# Design review: a minibinder for an actinomycete DinB family protein

A tryptophan flanked by two phenylalanines marked the binding site on this target, a DinB family protein from Actinomycetes. Around that aromatic patch lay histidines, charged side chains and several loops.

Target sequence: MSEHNWTAPQAQRVAINFSGGERAVLENMLDWQRDTLMMKCAGLNAAELKRTPLDHTGISLLGLVRHLADVELFWFRFNLDGEQVPGYYHTMERPDACFEGVAQADAGTDFANFTESVTISRQRASAHELDDQFPFPFGKGNSTLRWIYVHVIQEYARHNGHADLLREKIDGTTGE

Starting binder, 63 residues: MTYKEKKKLFKKLKYDYQMASFFYFHDGYYFDPDSSKKAKEFYKEARKAYNELVEKYPELLEE

Modelled complex:
């Protein structure tokens, strides 16, 4: 596999919606977070995206892209619609494959998977209201679409903090 | 149990196990000791229930 000429696509954030209704604000913030991850990867080649430059961690930018593609699928397909499909990377046999499989990964495929996952997430979410309820495991009640939005935003915000540090270590680029 | 009932239970326990596995290994809960402990217990329970069903009815894996 050779990706010598491939680089991660350029990305720009959507404008922040400070004043929309609750659903619009949640959707906007999630898109802003999705765009942020793509911005932190933009212009890097596959080798750079696969680096794990933070001491004592196996976290790479490509690993984060893979992880968040699975996070999208897990919450917006598996939980929201009960769709029993395998994760893009996660299996019961290899639960950390999103990060552990990075060395052998094709970055172009991983970015295509992320883009697909986000597209499907938007489509599935559009069929539901914020207060619609979905099973939460072990009888701990139900998740709602509202909670799913908040939780996935939380996942991105934490991991975009990781991405900030990773990008800085790779090429000195700073900023949020 | 009828075949339909076995398949319904299989789908539910597989769903619970996959959800529990993802939750324990990748959700933000595993960075907090109390949440991590609850996630681990959920994972163990879901794994046990799934494994017991497929041990009893191995034909369920042949889809």
């Amino acid at each position: 596999m050779s990706e010598h000429n491939w680089t991660a696509p350029q990305a720009q954030r959507v404008a922040i919606n400070f004043s929309g209704g609750e659903r619009a604000v949640l959707e906007n913030m999630l898109d802003w977070q999705r765009d942020t991850l793509m911005m932190k990867c933009a212009g890097l080649n596959a080798a750079e995206l696969k680096r794990t430059p933070l001491d004592h961690t196996g976290i790479s930018l490509l690993g984060l892209v893979r992880h968040l593609a699975d996070v999208e699928l897990f919450w917006f397909r598996f939980n929201l619609d009960g769709e029993q499909v395998p994760g893009y990377y996660h299996t019961m046999e290899r639960p950390d494959a999103c990060f552990e499989g990075v060395a052998q990964a094709d970055a172009g495929t991983d970015f295509a998977n992320f883009t697909e996952s986000v597209t499907i997430s938007r489509q599935r979410a559009s069929a539901h209201e914020l207060d619609d309820q979905f099973p939460f495991p072990f009888g701990k009640g139900n998740s709602t679409l509202r909670w799913i939005y908040v939780h996935v935003i939380q996942e991105y915000a934490r991991h975009n903090g990781h991405a900030d540090l990773l990008r800085e270590k790779i090429d000195g680029t700073t900023g949020e | 149990m009828t075949y339909k009932e076995k398949k319904k239970l299989f789908k539910k326990l597989k769903y619970d196990y996959q959800m529990a596995s993802f939750f324990y290994f990748h959700d933000g809960y595993y960075f907090d000791p109390d949440s991590s402990k609850k996630a681990k217990e959920f994972y163990k329970e879901a794994r046990k229930a799934y494994n017991e069903l497929v041990e009893k009815y191995p034909e369920l894996l042949e889809e």

All structures and effects described here came from computational assessment of the interface, and none was measured in an experiment.

The binder's first helix made most of the starting contacts, with its Met19, Phe22 and Phe23 against the patch formed by target Phe74, Trp75 and Phe78. Each candidate was made from the best design so far, called the current lead, and compared with it.

## 1. K11F/D27K/F42Y/E45L

Binder Lys11 had a backbone hydrogen bond to target Gln84, and binder Asp27 bonded to target His151. Binder Phe42 rested on target Pro137 and Phe138, while binder Glu45 had no steady partner. The set was predicted to be harmful. The candidate could not be placed reliably on the target, so no contacts were available to explain the loss.

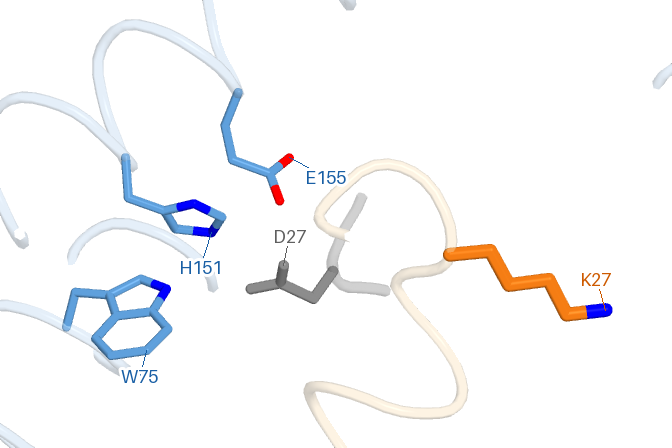
D27K overlaid on the earlier pose, with the old side chain gray, the new one orange, and target Trp75, His151 and Glu155 blue. Each close-up shows one of several predicted models, with close polar atoms joined by dashes; the description keeps to bonds found in a majority of the models.

## 2. M19W/F25H

Binder Met19 lay against target Phe74, Phe78, Asn79 and Pro137, and binder Phe25 against target Pro95. This pair brought a predicted gain and became the current lead.

The tryptophan contacted target Phe74, Trp75, Phe78, Phe136 and Pro137, while the histidine stayed on Pro95. A broad indole ring plausibly filled this aromatic surface better than methionine had, although neither change was tested alone.

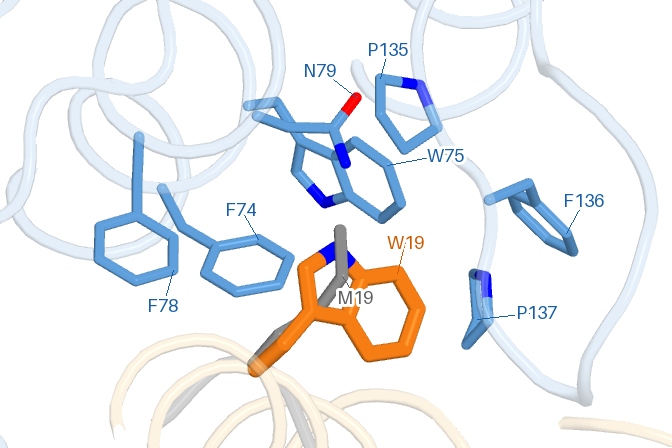
M19W among target Phe74, Trp75, Phe78, Phe136 and Pro137.

## 3. Y15L/Y17H/D27G/A39V

Binder Tyr15 touched target Phe78 and Gln84, and binder Tyr17 touched target Met92. Binder Asp27 now bonded to target Trp75 and His151, and binder Ala39 grazed target Phe138. The result was a predicted loss.

The binder shifted, with leucine on target Gln84, Val85 and Pro86, histidine on Met92 and valine on Phe138. Glycine made no lasting contact. Its flexibility may have weakened the helix, but the other changes could have contributed.

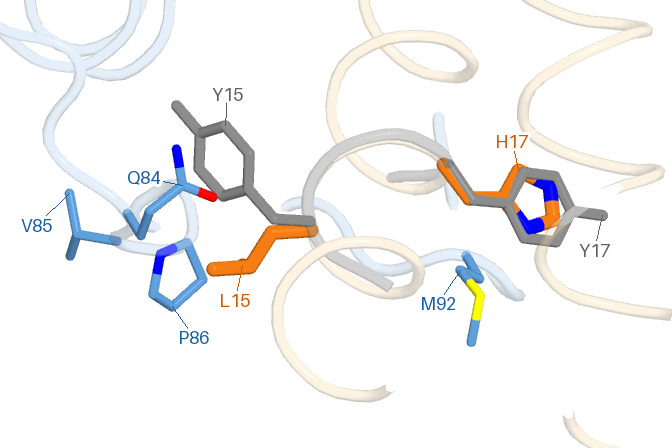
Y15L and Y17H near target Gln84, Val85, Pro86 and Met92, with the old binder overlaid on the new pose.

## 4. K38M

Lys38, on the binder's second helix, leaned on target Phe138. Methionine was predicted to be harmless but no better, and was not kept. It only brushed that ring, while binder Tyr30 gained a hydrogen bond to target Glu155. The lysine's contact appeared dispensable.

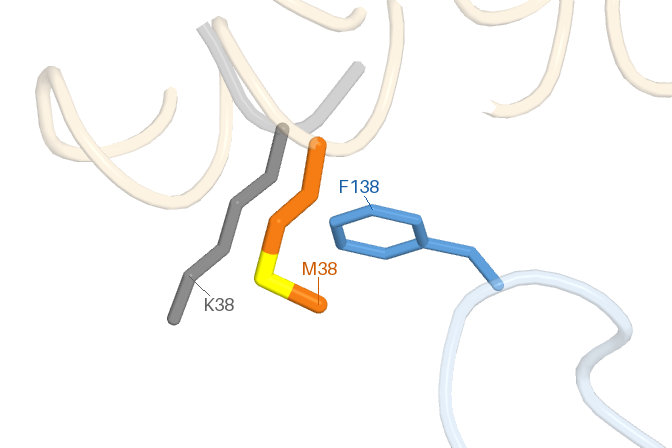
K38M beside target Phe138.

## 5. Y17P/Y30N

These two tyrosines on the binder's first helix rested on target Met92 and Arg158, respectively. Replacing them caused a large predicted loss, and no dependable binding arrangement emerged. Proline lacks the backbone amide hydrogen that a helix relies on, so disruption of the main contact helix was the likeliest cause, though it was not isolated.

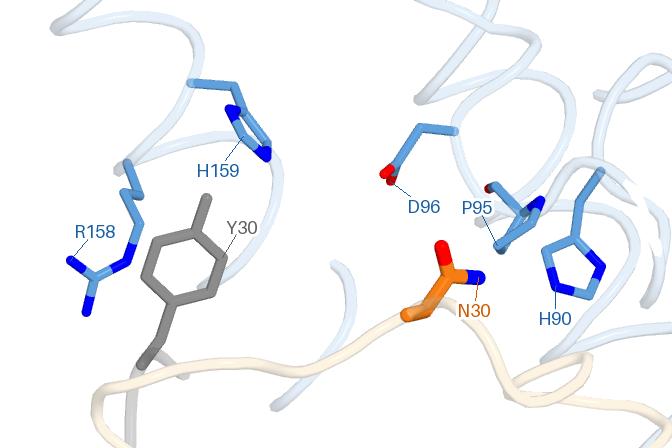
Y30N overlaid on the earlier pose, near target His90, Pro95, Asp96, Arg158 and His159.

## 6. K14R/Y15R

Binder Lys14 just reached target Gln84, and binder Tyr15 lay on target Phe78 and Gln84. The prediction was essentially unchanged, and the current lead stood.

Binder Arg14 remained peripheral, while Arg15 kept the tyrosine's partners and added a hydrogen bond to the backbone of target Phe78. Arginine's long aliphatic stem may have substituted for the ring.

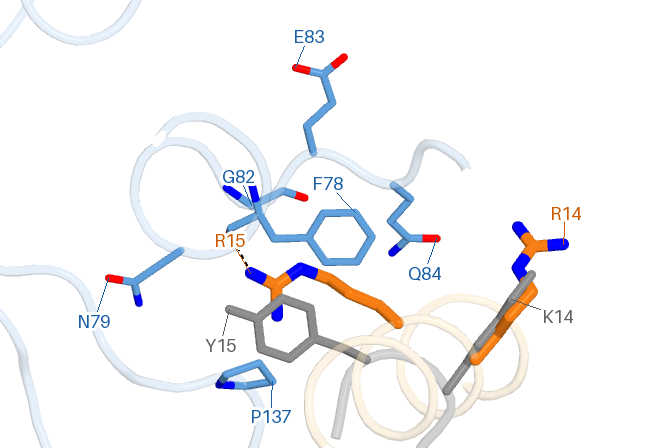
Y15R and K14R near target Phe78, Asn79, Glu83 and Gln84.

## 7. S21Q

Binder Ser21 formed a hydrogen bond with target His90. Lengthening it to glutamine was predicted to be neutral, so serine stayed.

Glutamine preserved the bond, added another to the backbone of target Met92, and lay against His90, Met92 and Pro95. However, binder Tyr15 and Gln18 left target Phe78, which may have offset those additions.

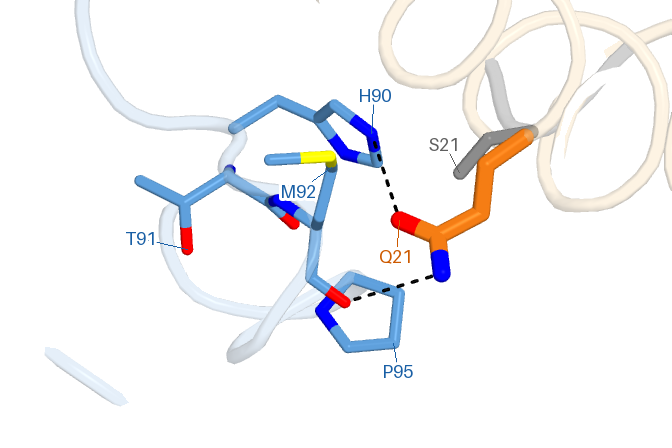
S21Q beside target His90, Thr91, Met92 and Pro95.

## 8. D27N

Binder Asp27 bonded to target Trp75 and His151 but sat near the like charge of target Glu155. Its uncharged counterpart gave neither a predicted gain nor a loss, and was set aside. Asparagine retained only the His151 bond, so relief from repulsion may have balanced the lost interaction.

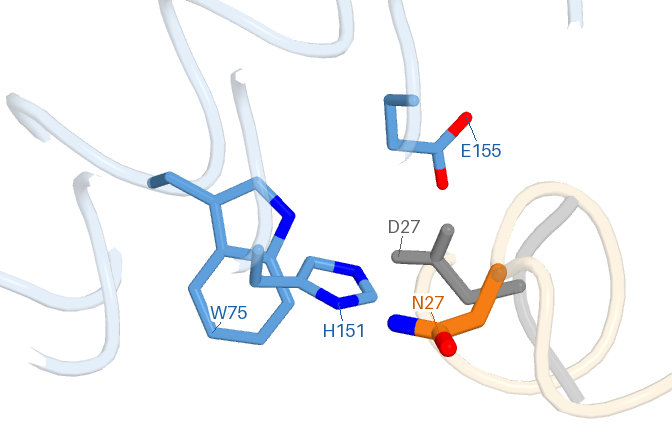
D27N beside target Trp75, His151 and Glu155.

## 9. F22Y/D27Y

Binder Phe22 nestled among target Asp70, Val71, Phe74 and His90, while binder Asp27 held its bonds to target Trp75 and His151. Tyrosine at both positions was predicted to be harmful.

Binder Tyr22 kept target Phe74 and His90 but lost Asp70 and Val71. Binder Tyr27 lay on target Trp75 and bonded to His151 and Glu155. The added hydroxyl at position 22 may have fitted poorly, though the pair left the cause uncertain.

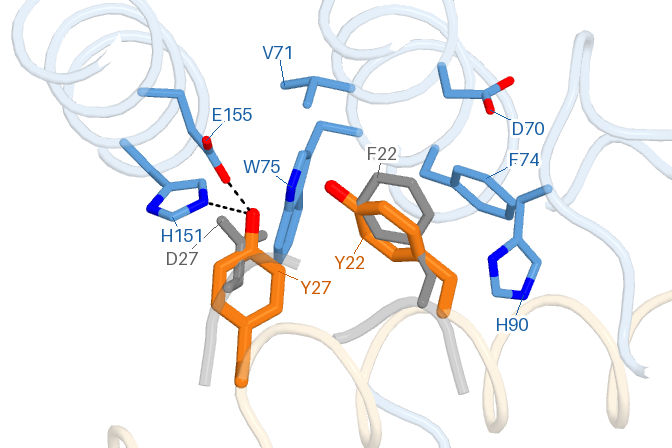
F22Y and D27Y with target Asp70, Val71, Phe74, Trp75, His90, His151 and Glu155.

## 10. S21V/F22Y/Y30R/A39W

Binder Ser21 bonded to target His90, and binder Phe22 occupied its pocket beside target Val71 and Phe74. Binder Tyr30 touched target Arg158, and binder Ala39 skimmed target Phe138. Together the changes were predicted to be harmless, without displacing the current lead.

Valine met target Met92 and Pro95, tryptophan met Phe138, and arginine formed a salt bridge with Asp96 while reaching Thr57 and Phe99. The new tyrosine kept only target Phe74. The added contacts may have compensated for its poorer fit.

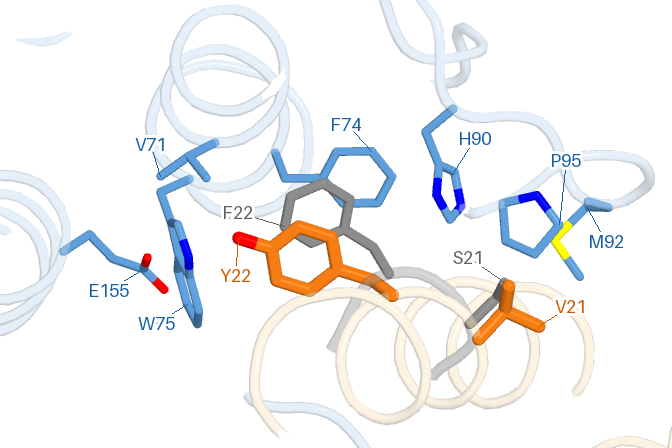
F22Y and S21V near target Val71, Phe74, His90, Met92 and Pro95.

## 11. Y30Q

Binder Tyr30 lay against target Arg158 at the end of the first helix. Glutamine made no appreciable predicted difference and was not adopted. It found no stable partner, which suggested that the tyrosine contributed little in this design.

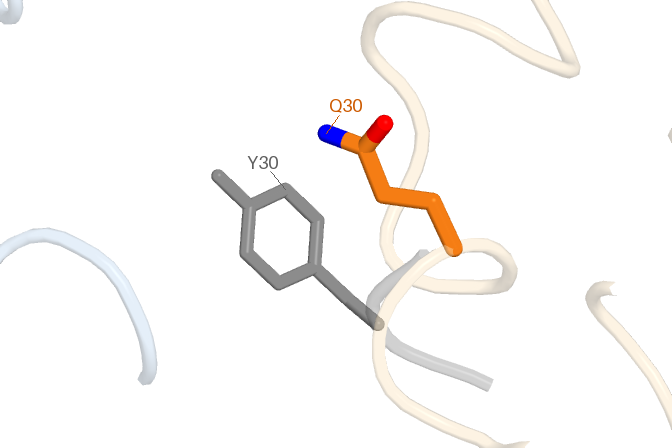
Y30Q with the old binder overlaid on the new pose and no target residue close enough to draw.

## 12. D27R

This change reversed the charge of binder Asp27, the partner of target Trp75 and His151. It too was predicted to be neutral, leaving the current lead in place.

Arginine made no persistent contact, even with nearby target Glu155. The aspartate's bonds may therefore have been worth little once its repulsion was taken into account.

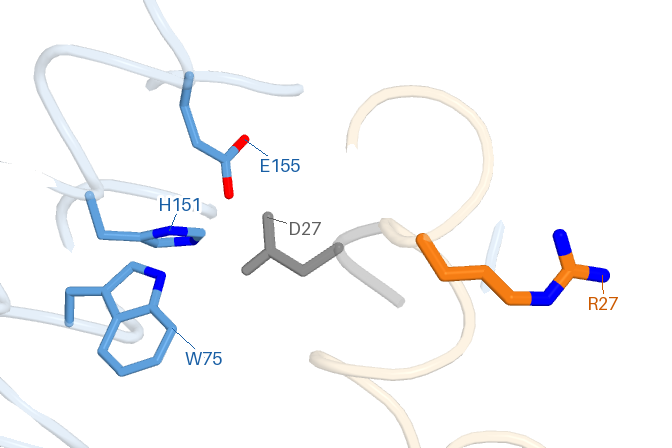
D27R near target Trp75, His151 and Glu155.

## 13. F22L/F23L/H25F/Y30R

Binder Phe22 filled the pocket beside target Val71, while binder Phe23, His25 and Tyr30 touched target Phe138, Pro95 and Arg158, respectively. A predicted loss followed.

The binder moved, and its Leu22 met target Phe74, Phe78 and His90 but missed Asp70 and Val71. Binder Leu23 stayed on target Phe138, the new phenylalanine met Pro95 and Asp96, and arginine formed a salt bridge with Asp96. The smaller leucines may have filled the central interface less well, but their effect was not separated.

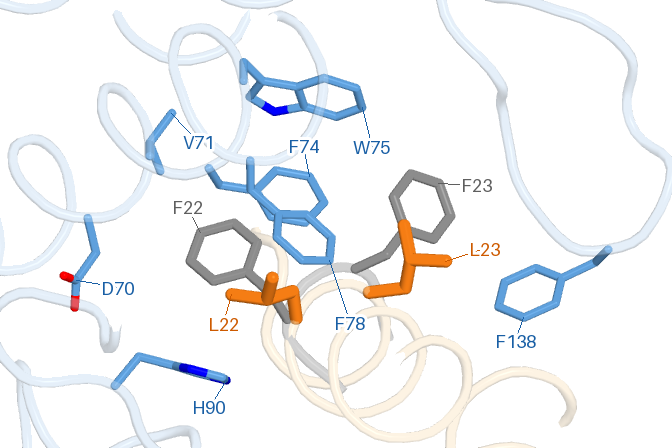
F22L and F23L among target Asp70, Val71, Phe74, Trp75, Phe78, His90 and Phe138.

## 14. D27E

Binder Asp27, bonded to target Trp75 and His151, was extended by one methylene group. This was predicted to be helpful, and the candidate became the current lead.

Glutamate kept both bonds and now lay against target Trp75, although it remained near Glu155. Its extra reach probably allowed a better fit while preserving bonds that asparagine and arginine had partly or wholly lost. Binder Tyr15 and Gln18 also moved from target Phe78 toward Pro86, which may have contributed.

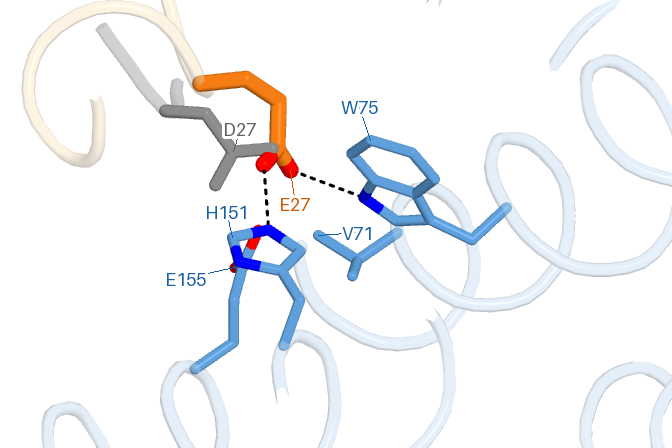
D27E beside target Val71, Trp75, His151 and Glu155.

## 15. E27M/F42V

Binder Glu27 bonded to target Trp75 and His151, and binder Phe42 covered target Phe138 and Gly139. The predicted outcome was about level with the current lead, which was retained.

Methionine settled against target Trp75, His151 and Glu155, and valine kept Phe138. Nonpolar contact without charge repulsion may have made up for the missing hydrogen bonds.

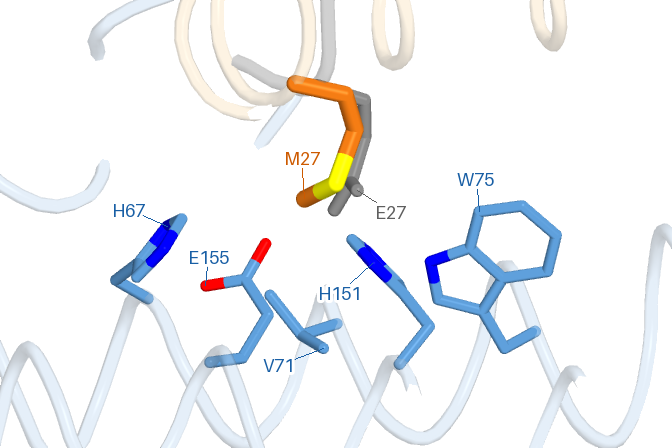
E27M among target His67, Val71, Trp75, His151 and Glu155.

## 16. Y15M/Q18Y/W19N/F31L

Binder Tyr15 lay along target Gln84, Val85 and Pro86. Binder Gln18 touched target Pro86 and Met92 and bonded to Val85 and His90. Binder Trp19 by now contacted target Leu73, Phe74, Phe78, Val85 and Gly87, while Phe31 in the binder's loop met target Trp75, Phe136, Trp147 and His151. The combination gave a predicted gain and was carried forward.

Methionine kept the old partners at position 15. Binder Tyr18 lay on target Pro86, His90 and Met92 and bonded to the backbones of Gly87 and His90. Binder Asn19 touched target Phe78 and bonded to Gln84, and binder Leu31 retained target Phe136 and Trp147. Elsewhere, binder Tyr30 gained a bond to target His159. A closer match to the target loop around Pro86 was a plausible explanation, but no single change could be credited.

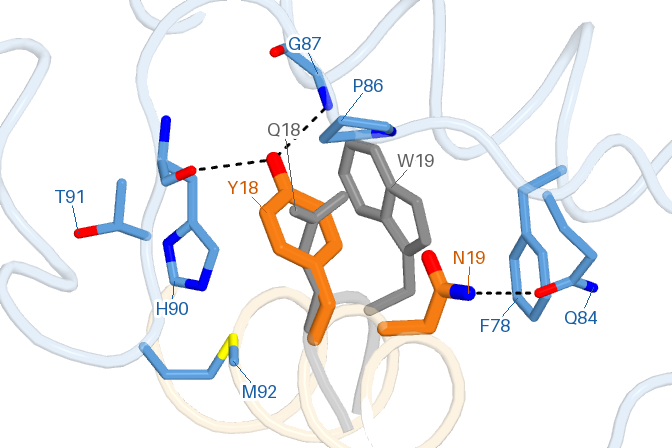
W19N and Q18Y with target Phe78, Gln84, Pro86, Gly87, His90 and Met92.

## The resulting design

Candidate 16 was the best overall, a large predicted gain over the start, with a confidently modelled interface. Relative to the starting binder it carried Y15M/Q18Y/M19N/F25H/D27E/F31L.

Final sequence: MTYKEKKKLFKKLKMDYYNASFFYHHEGYYLDPDSSKKAKEFYKEARKAYNELVEKYPELLEE

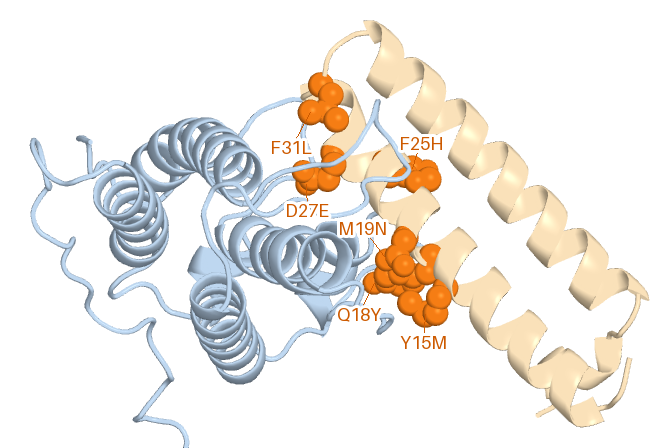
The final complex, with the target pale blue, the binder pale orange and side chains that differ from the start as orange spheres.

## What this target wants from a binder

The predictions favored an unbroken first helix with an aromatic center. Binder Phe22 fitted among target Asp70, Val71, Phe74 and His90, and binder Phe23 ended against target Phe74, Trp75, Phe136 and Phe138. At binder position 27, glutamate reaching target Trp75 and His151 was the only change predicted to help on its own. Asparagine and arginine merely matched aspartate there, while methionine, paired with F42V, matched glutamate.

Along the target loop from Gln84 to Met92, the favored design offered binder Met15 for nonpolar contact and Tyr18 for both ring contact and hydrogen bonds, with Ser21 bonded to target His90. Binder position 19 showed no single preference, since tryptophan and asparagine each arrived in a helpful combination. Binder His25 covered target Pro95, and hydrophobic residues at binder positions 31 and 42 covered the outlying aromatic rings. Binder positions 21, 30 and 38 each tolerated a single change.

The predictions argued against proline or glycine in the contact helix and against shrinking both central phenylalanines, and they gave no support to tyrosine at position 22. Each of those cautions rested on combined changes. Extra contacts alone did not reliably bring a predicted gain, and all the favored candidates kept the two central phenylalanines.